Q: A glycine, bare of any side chain, sits in a loop between helices at the binding site of this target, an XRE family transcriptional regulator from Bacillales.

The target sequence is MPINGYPKFKSYLVEFGIRQEEVAEILGMSREKLNTILNGRRNADFSMSEIIVLADRFKWSPEDVDRIFFTQNVANMQR

The starting antibody Fv is VH: EVQLVQSGAEVKKPGASVKVSCKASGYTFLYSVMHWVRQAPGQGLEWMGRIIVYSGDTNYAQKFQGRVTMTRDTSISTAYMELSRLRSDDTAVYYCARSLREYWGQGTLVTVSS VL: QSVLTQPPSVSEAPRQRVTISCSGSSSNIGRNSVHWYQQLPGKAPKLLIYYNDRRAAGVSDRFSGSKSGTSASLAISGLQSEDEADYYCAAREGGTVYRVFGGGTKLTVL

Co-folded model of the target and the binder:
């Protein structure tokens, strides 16, 4: 379970100029549902299928997927 | 290259149903979202709904809720849109589109006449 | 009735510049990005501009988009006869999956 949503994915989006709207479109999601997932509200998570879809679209390696979705960011490590 | 090939034109009577197919090639159909958009003669574009291919989950525009059904068959990379209880004002070209940003099918003319 | 308002037609001479407006509300254009489609006669729509101001692959830099408040604009410079088409704006409605389109603008190059 990600802590406090998906801060590394949000950072990735900012770094590469990818809009959250684009992620919602890729997954076929409402913006409300995506925002809930990204911010960790209501125990909402990406499914494995959704992560696979994103990885296919952005051409991520397995290492990228692990770093972005399964490894805590540095800020969380300091707490 | 990416292609979306739709089924041929149809002529229907009011009250009937129509099912339009959209066969995809050149990409991973399973990891995509298919939208359906229609265009009445001489008029603008109208979003009908979308299906998430891997889950089959759908959302429809309120106007079509209860009359439209969107499905897919992943074994043949094909999406379907079925519209029931047809009326003359359903006469339109129906398009499938892989994510509204990228690729559109050639369109399917459906004529509803009494 | 389209949710987004566009002029029904615009015209301009070759090599000149034209703009096509798209007016919406705080719930669509005001909070969501605008996309633009070109539809040549007898053809399916083709994406021109996405996320307000990004050109789709293969689209000439003569096409540009912008958004301000609840309105958006498509600009076409150096007009050519092949630019004659219908142009549609589109946006997401609210935070939903739903999409809304403008009524379309017919561009004539005189």
């Amino acid at each position: 379970m990600p802590i406090n949503g998906y801060p590394k994915f949000k950072s990735y989006l900012v770094e590469f100029g990818i809009r959250q709207e684009e992620v919602a479109e890729i997954l076929g999601m409402s913006r409300e549902k995506l925002n809930t997932i990204l911010n960790g509200r209501r125990n909402a998570d990406f499914s494995m299928s959704e992560i696979i879809v994103l990885a296919d679209r952005f051409k991520w390696s397995p290492e990228d997927v692990d770093r972005i979705f399964f490894t805590q960011n540095v800020a969380n490590m300091q707490r | 290259e990416v292609q979306l090939v739709q089924s041929g034109a149809e002529v229907k009577k009011p009250g009937a149903s129509v099912k339009v197919s959209c066969k995809a090639s050149g990409y991973t159909f399973l990891y995509s979202v298919m939208h359906w958009v229609r265009q009445a003669p001489g008029q603008g574009l109208e979003w009908m709904g979308r299906i998430i291919v891997y889950s089959g989950d759908t959302n429809y525009a309120q106007k079509f809720q209860g009359r439209v059904t969107m499905t897919r068959d992943t074994s043949i990379s094909t999406a379907y849109m079925e519209l029931s209880r047809l009326r003359s004002d359903d006469t339109a070209v129906y398009y499938c589109a892989r994510s509204l940003r990228e690729y559109w099918g050639q369109g399917t003319l459906v004529t509803v006449s009494s | 009735q389209s949710v987004l308002t566009q002029p029904p037609s615009v015209s301009e001479a070759p090599r000149q510049r034209v703009t096509i407006s798209c007016s919406g509300s705080s719930s669509n254009i005001g909070r969501n990005s605008v996309h633009w489609y070109q539809q040549l006669p007898g053809k399916a729509p083709k994406l021109l501009i996405y996320y307000n101001d990004r050109r789709a692959a293969g689209v000439s830099d003569r096409f540009s988009g912008s958004k301000s408040g609840t309105s958006a604009s498509l600009a076409i410079s150096g007009l050519q006869s092949e630019d004659e088409a219908d142009y549609y704006c589109a946006a997401r409605e609210g935070g939903t999956v739903y999409r809304v389109f403008g009524g379309g603008t017919k561009l004539t190059v005189l």

How are substitutions judged?

A: Each round is compared with the working design, the best so far. Structures and binding effects alike come from scoring computer-modelled interfaces, not from measurement. Numbering is sequential along each chain.

Q: What comes of aspartate in place of VL Gly95, whose CDR-L3 backbone hydrogen-bonds to the backbone of target Arg31 and Glu32?

A: The variant ranks far lower and cannot be placed reliably. A side chain may disturb this close approach, at least with these neighbours.

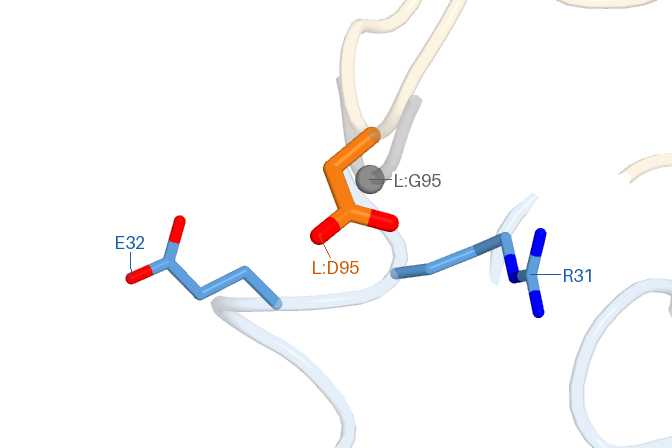
Aspartate in place of VL Gly95 near target Arg31 and Glu32, with the old side chain gray, the new orange and target residues blue. Throughout, dashed lines are the polar contacts of just the one model drawn; a bond that most other predictions lack is treated as absent in the text.

Q: And leucine in place of VL Arg92 with isoleucine in place of VL Gly95? The arginine bonds to target Met29's backbone and rests against target Arg31.

A: This is a much poorer predicted binder. Its position is uncertain, and neither substitution can be singled out.

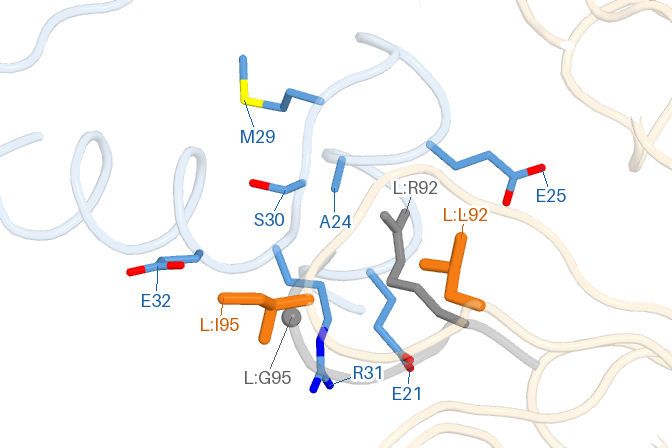
VL Leu92 and Ile95 near target Met29, Arg31 and Glu32.

Q: VL Ser33, in CDR-L1, hydrogen-bonds to target Glu21 through side chain and backbone. What about tyrosine in its place?

A: The modelled interface deteriorates sharply, leaving no dependable arrangement. The ring is probably too bulky for so short a link.

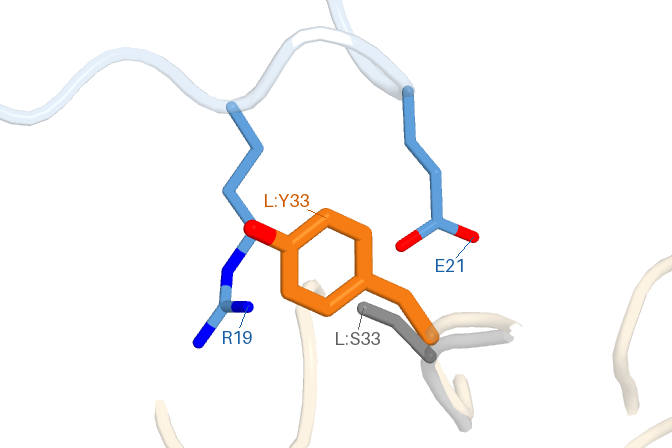
VL Tyr33 overlaid on the earlier pose, near target Arg19 and Glu21.

Q: What of methionine in place of VH Ile52, which lies against the target's loop glycine, Gly28?

A: It is far inferior by the score, with no trustworthy placement. A longer, flexible chain may fit the exposed backbone less well.

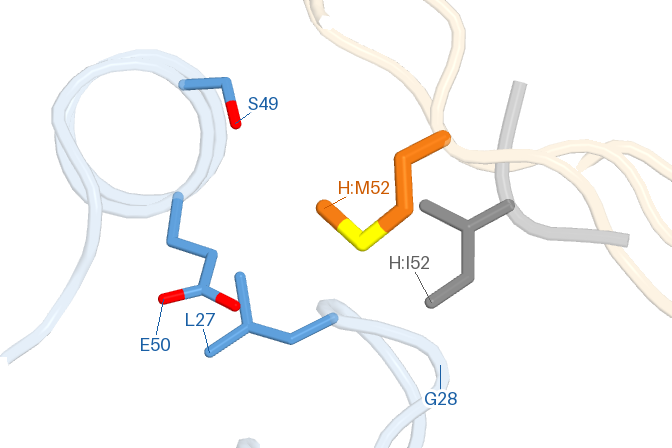
VH Met52 near target Leu27 and Gly28.

Q: Suppose isoleucine in place of VL Arg92 accompanies aspartate in place of VL Gly95, both along target Met29 to Glu32?

A: The pair ranks higher and becomes the working design. Ile92 grazes target Glu25, while Asp95 leans on target Glu32 and bonds to its backbone despite their like charges. VL Val97 loses target Ser30. Since Asp95 alone ranks far lower, Ile92 makes the difference in this pairing, perhaps by letting the loop resettle.

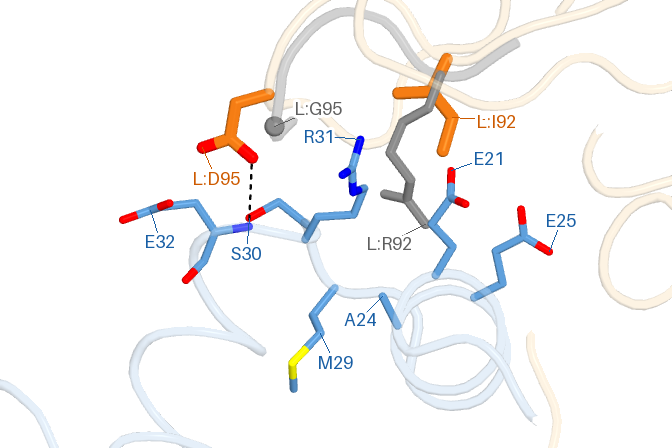
VL Ile92 and Asp95 near target Glu25, Met29, Arg31 and Glu32.

Q: VL Tyr51, in CDR-L2, lies across target Arg19, Glu21, Glu22 and Glu25, hydrogen-bonding to Glu25 and the Glu22 backbone. How does isoleucine fare in its place?

A: It ranks far lower, and its placement is doubtful. Isoleucine has neither the flat ring nor the hydroxyl that seem to suit this polar surface.

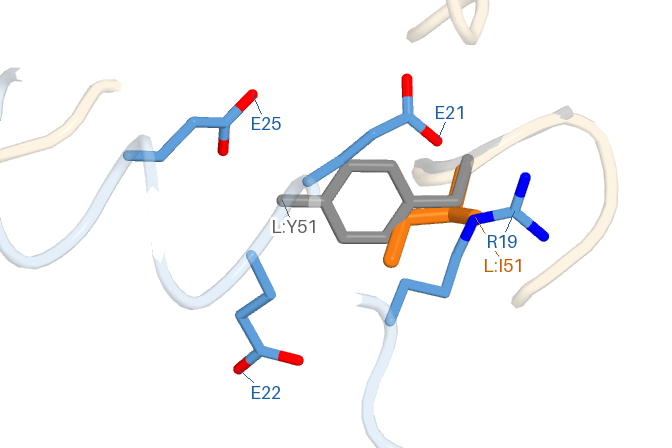
VL Ile51 overlaid on the earlier pose, near target Arg19, Glu21, Glu22 and Glu25.

Q: And valine in place of VH Ile52, at target Gly28, with methionine in place of that same VL Tyr51?

A: The modelled interface deteriorates greatly. Val52 only brushes target Leu27 and Gly28. Met51 still covers target Arg19, Glu21 and Glu22, but without the hydrogen bonds. Either loss could be responsible.

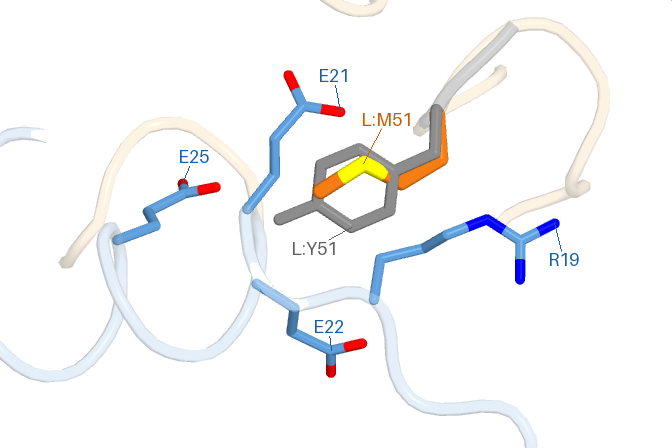
VL Met51 near target Arg19, Glu21, Glu22 and Glu25.

Q: What about arginine in place of VL Tyr51, among those target glutamates?

A: That gives a far poorer predicted binder, with no clear seat on the target. Opposite charge apparently cannot replace the ring's shape, and target Arg19 may repel it.

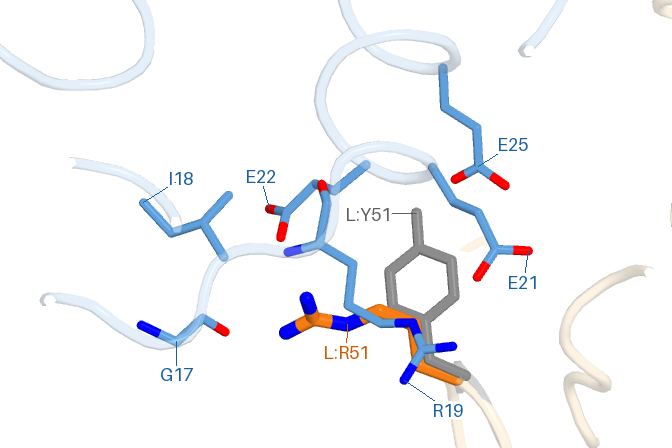
VL Arg51 overlaid on the earlier pose, near target Arg19, Glu22 and Glu25.

Q: VL Ser33 now bonds to target Arg19 and Glu21, and VL Val97 touches target Met29. What follows from leucine in place of Ser33 and arginine in place of Val97?

A: The result is far inferior by the score, and its geometry is unreliable. Leucine removes a hydroxyl and arginine puts charge at a nonpolar contact, so both are suspects.

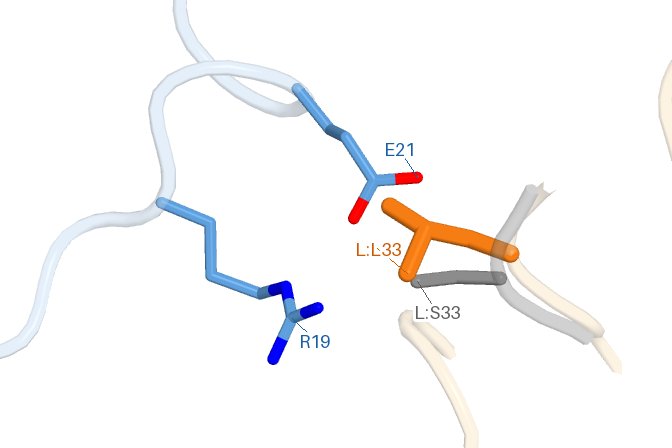
VL Leu33 overlaid on the earlier pose, near target Arg19 and Glu21.

Q: And tryptophan in place of VH Tyr54, the CDR-H2 residue that touches and hydrogen-bonds to target Ser49?

A: The modelled interface improves, and Trp54 is carried forward. It gives up the hydrogen bond but spreads over target Leu27, Ser49 and Val53. Covering more nonpolar surface probably outweighs the loss.

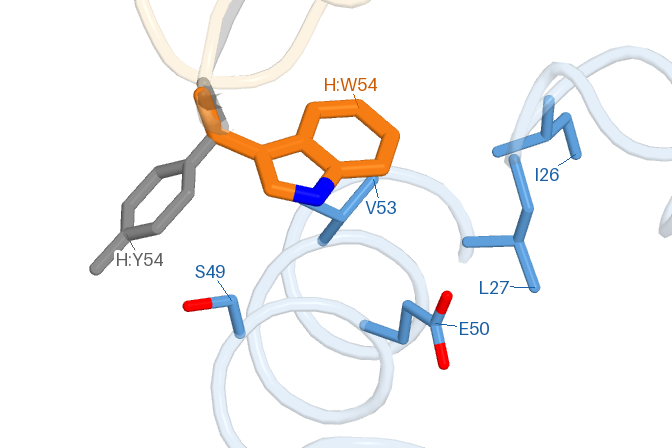
VH Trp54 near target Leu27, Ser49 and Val53.

Q: VH Tyr31, in CDR-H1, rests on a target helix at Ile52, Val53 and Asp56. What about leucine in its place, with methionine in place of VL Tyr51 on the glutamate patch?

A: The combination ranks much lower. The antibody sits differently, with Leu31 on target Met48 and Met51 on target Ile18 and Phe58. Removing both rings may leave too little to hold the original orientation.

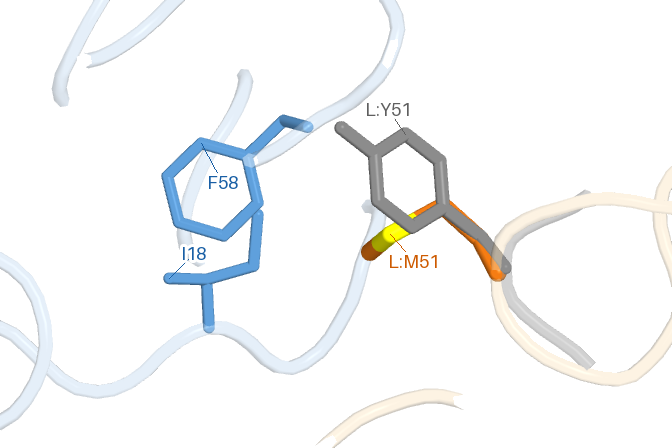
VL Met51 with target Ile18 and Phe58, the earlier binder overlaid.

Q: What of proline in place of VL Tyr51, on that same patch, with threonine in place of VL Asp95, beside target Glu32?

A: It is a much poorer predicted binder. The antibody again shifts: Pro51 just reaches target Phe16, while Thr95 meets target Glu22 and bonds to Glu25. Losing the tyrosine is a plausible cause, though not isolated here.

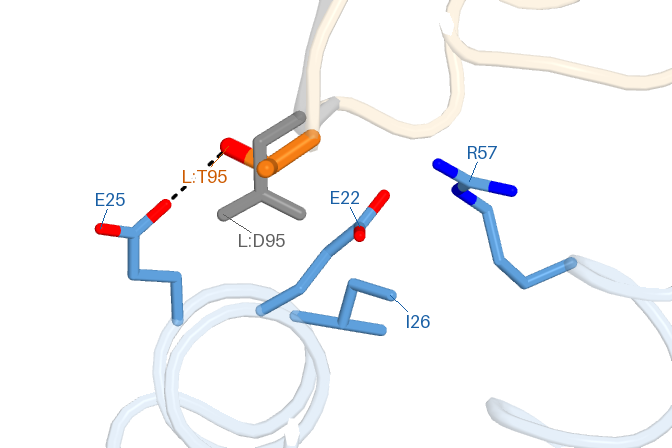
VL Thr95 with target Glu22, Glu25, Ile26 and Arg57, the earlier binder overlaid.

Q: VH Arg50 bonds to target Gly28's backbone, and VH Leu100, in CDR-H3, makes no lasting contact. What about leucine in place of Arg50 and proline in place of Leu100?

A: The pair is superior by the score and joins the working design. Leu50 stays off the target, but Pro100 nestles against target Glu22, Glu25 and Ile26. VH Arg101 also leaves the like-charged target Arg57. A stiffer, closer loop could explain the gain, though the credit cannot be divided.

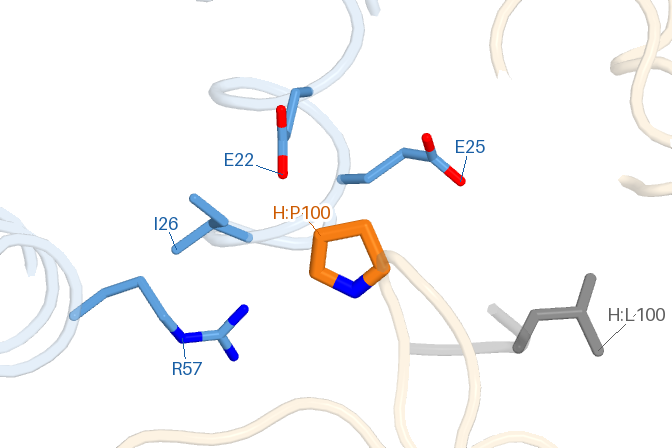
VH Pro100 with target Glu22, Glu25 and Ile26, the earlier binder overlaid.

Q: And leucine in place of VL Arg31, whose backbone bonds to the target's own Arg31?

A: The ranking is about level, so the working design stands. The backbone bond persists, which probably explains why the side chain matters little.

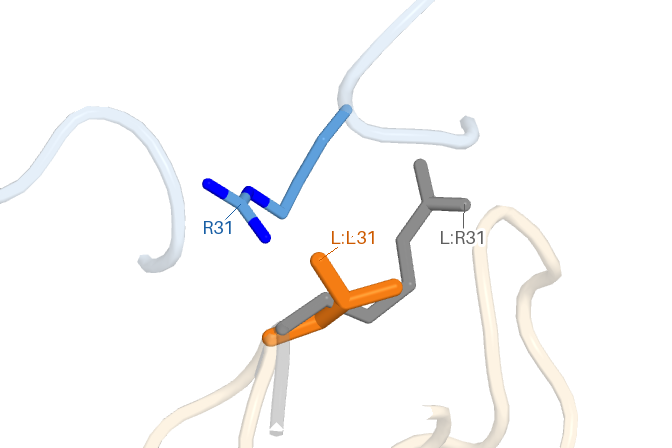
VL Leu31 near target Arg31.

Q: What about glycine in place of VH Tyr31, on the target's Ile52 to Asp56 stretch, and alanine in place of VH Val33, which skims target Glu25 to Gly28?

A: This is a poorer predicted binder. Gly31 only grazes target Ile26, Val53 and Arg57, Ala33 loses touch, and VL Val97 leaves target Met29. New contacts, including VH Thr28 against target Asp56 and Arg57, apparently cannot repay the lost packing.

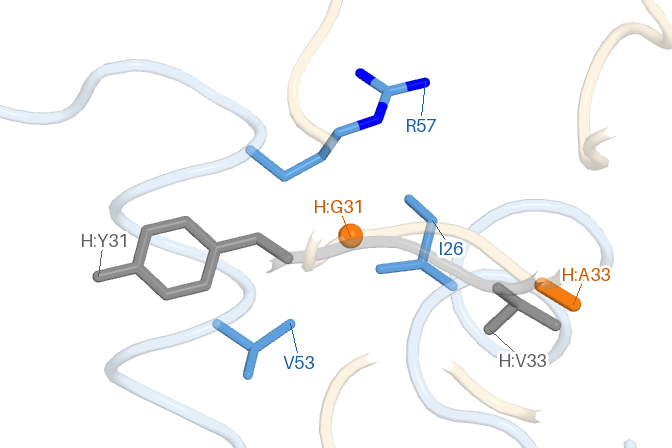
VH Gly31 and Ala33 with target Ile26, Val53 and Arg57, the earlier binder overlaid.

Q: And threonine in place of VH Ser99, which lightly touches target Glu25 and Arg57?

A: The modelled interface is about as good as before, and serine stays. Thr99 bonds through its backbone to target Arg57, but the extra methyl seems to add little.

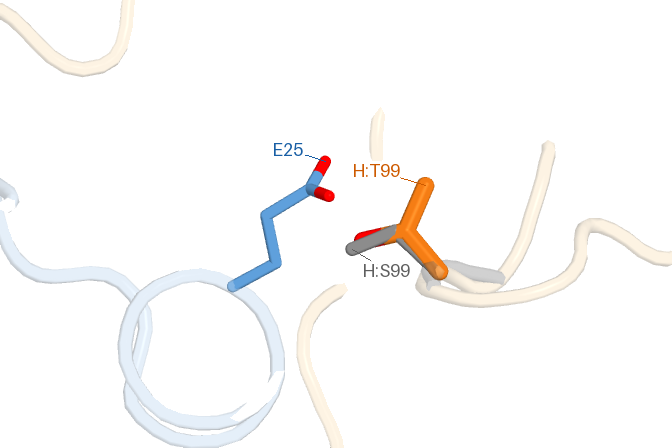
VH Thr99 near target Glu25.

Q: What about aspartate in place of VL Tyr51, with its bonds to target Glu22 and Glu25?

A: It ranks far lower. Asp51 touches and bonds to target Arg19 but brings negative charge near Glu22, and VL Arg54 loses its packing against Arg19. Repulsion probably compounds the loss of ring and hydroxyl.

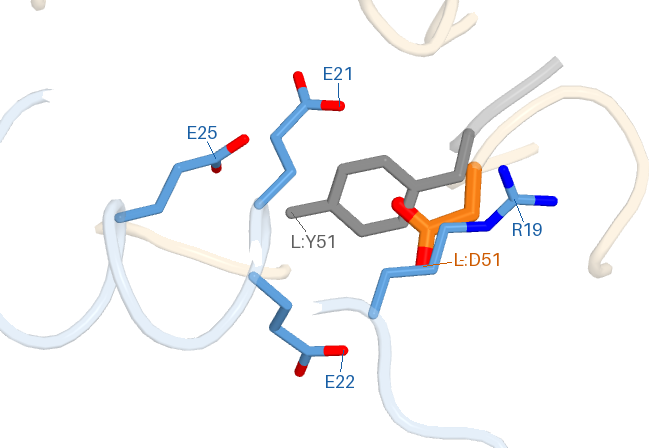
VL Asp51 near target Arg19, Glu21, Glu22 and Glu25.

Q: Which design comes out best?

A: The one carrying VH Leu50, Trp54 and Pro100 with VL Ile92 and Asp95. It is a far better predicted binder than the start, with a confidently modelled interface.

Its sequence is VH: EVQLVQSGAEVKKPGASVKVSCKASGYTFLYSVMHWVRQAPGQGLEWMGLIIVWSGDTNYAQKFQGRVTMTRDTSISTAYMELSRLRSDDTAVYYCARSPREYWGQGTLVTVSS VL: QSVLTQPPSVSEAPRQRVTISCSGSSSNIGRNSVHWYQQLPGKAPKLLIYYNDRRAAGVSDRFSGSKSGTSASLAISGLQSEDEADYYCAAIEGDTVYRVFGGGTKLTVL

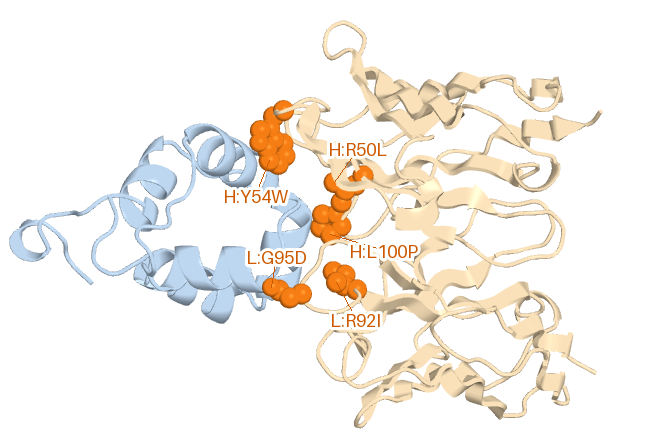
The final complex, target pale blue and binder pale orange, with side chains that differ from the start as orange spheres.

Q: What does this target want from a binder?

A: On the patch of target Arg19, Glu21, Glu22 and Glu25, the predictions favor a hydroxyl-bearing ring at VL Tyr51 and a small hydrogen-bonding residue at VL Ser33, with VH Arg101 and VL Arg99 forming salt bridges. Around target Leu27 and Val53 they favor large aromatics, VH Trp54 and probably Tyr31, with branched VH Ile52 against target Gly28. VH Pro100 with Leu50, and VL Ile92 with Asp95, are supported only as pairs. VL Arg31 and VH Ser99 tolerate the changes tried.

The predictions argue against aliphatic or charged replacements for VL Tyr51, bulk at VL Ser33, methionine at VH Ile52, trimming VH Tyr31 and Val33 together, and VL Asp95 while Arg92 remains.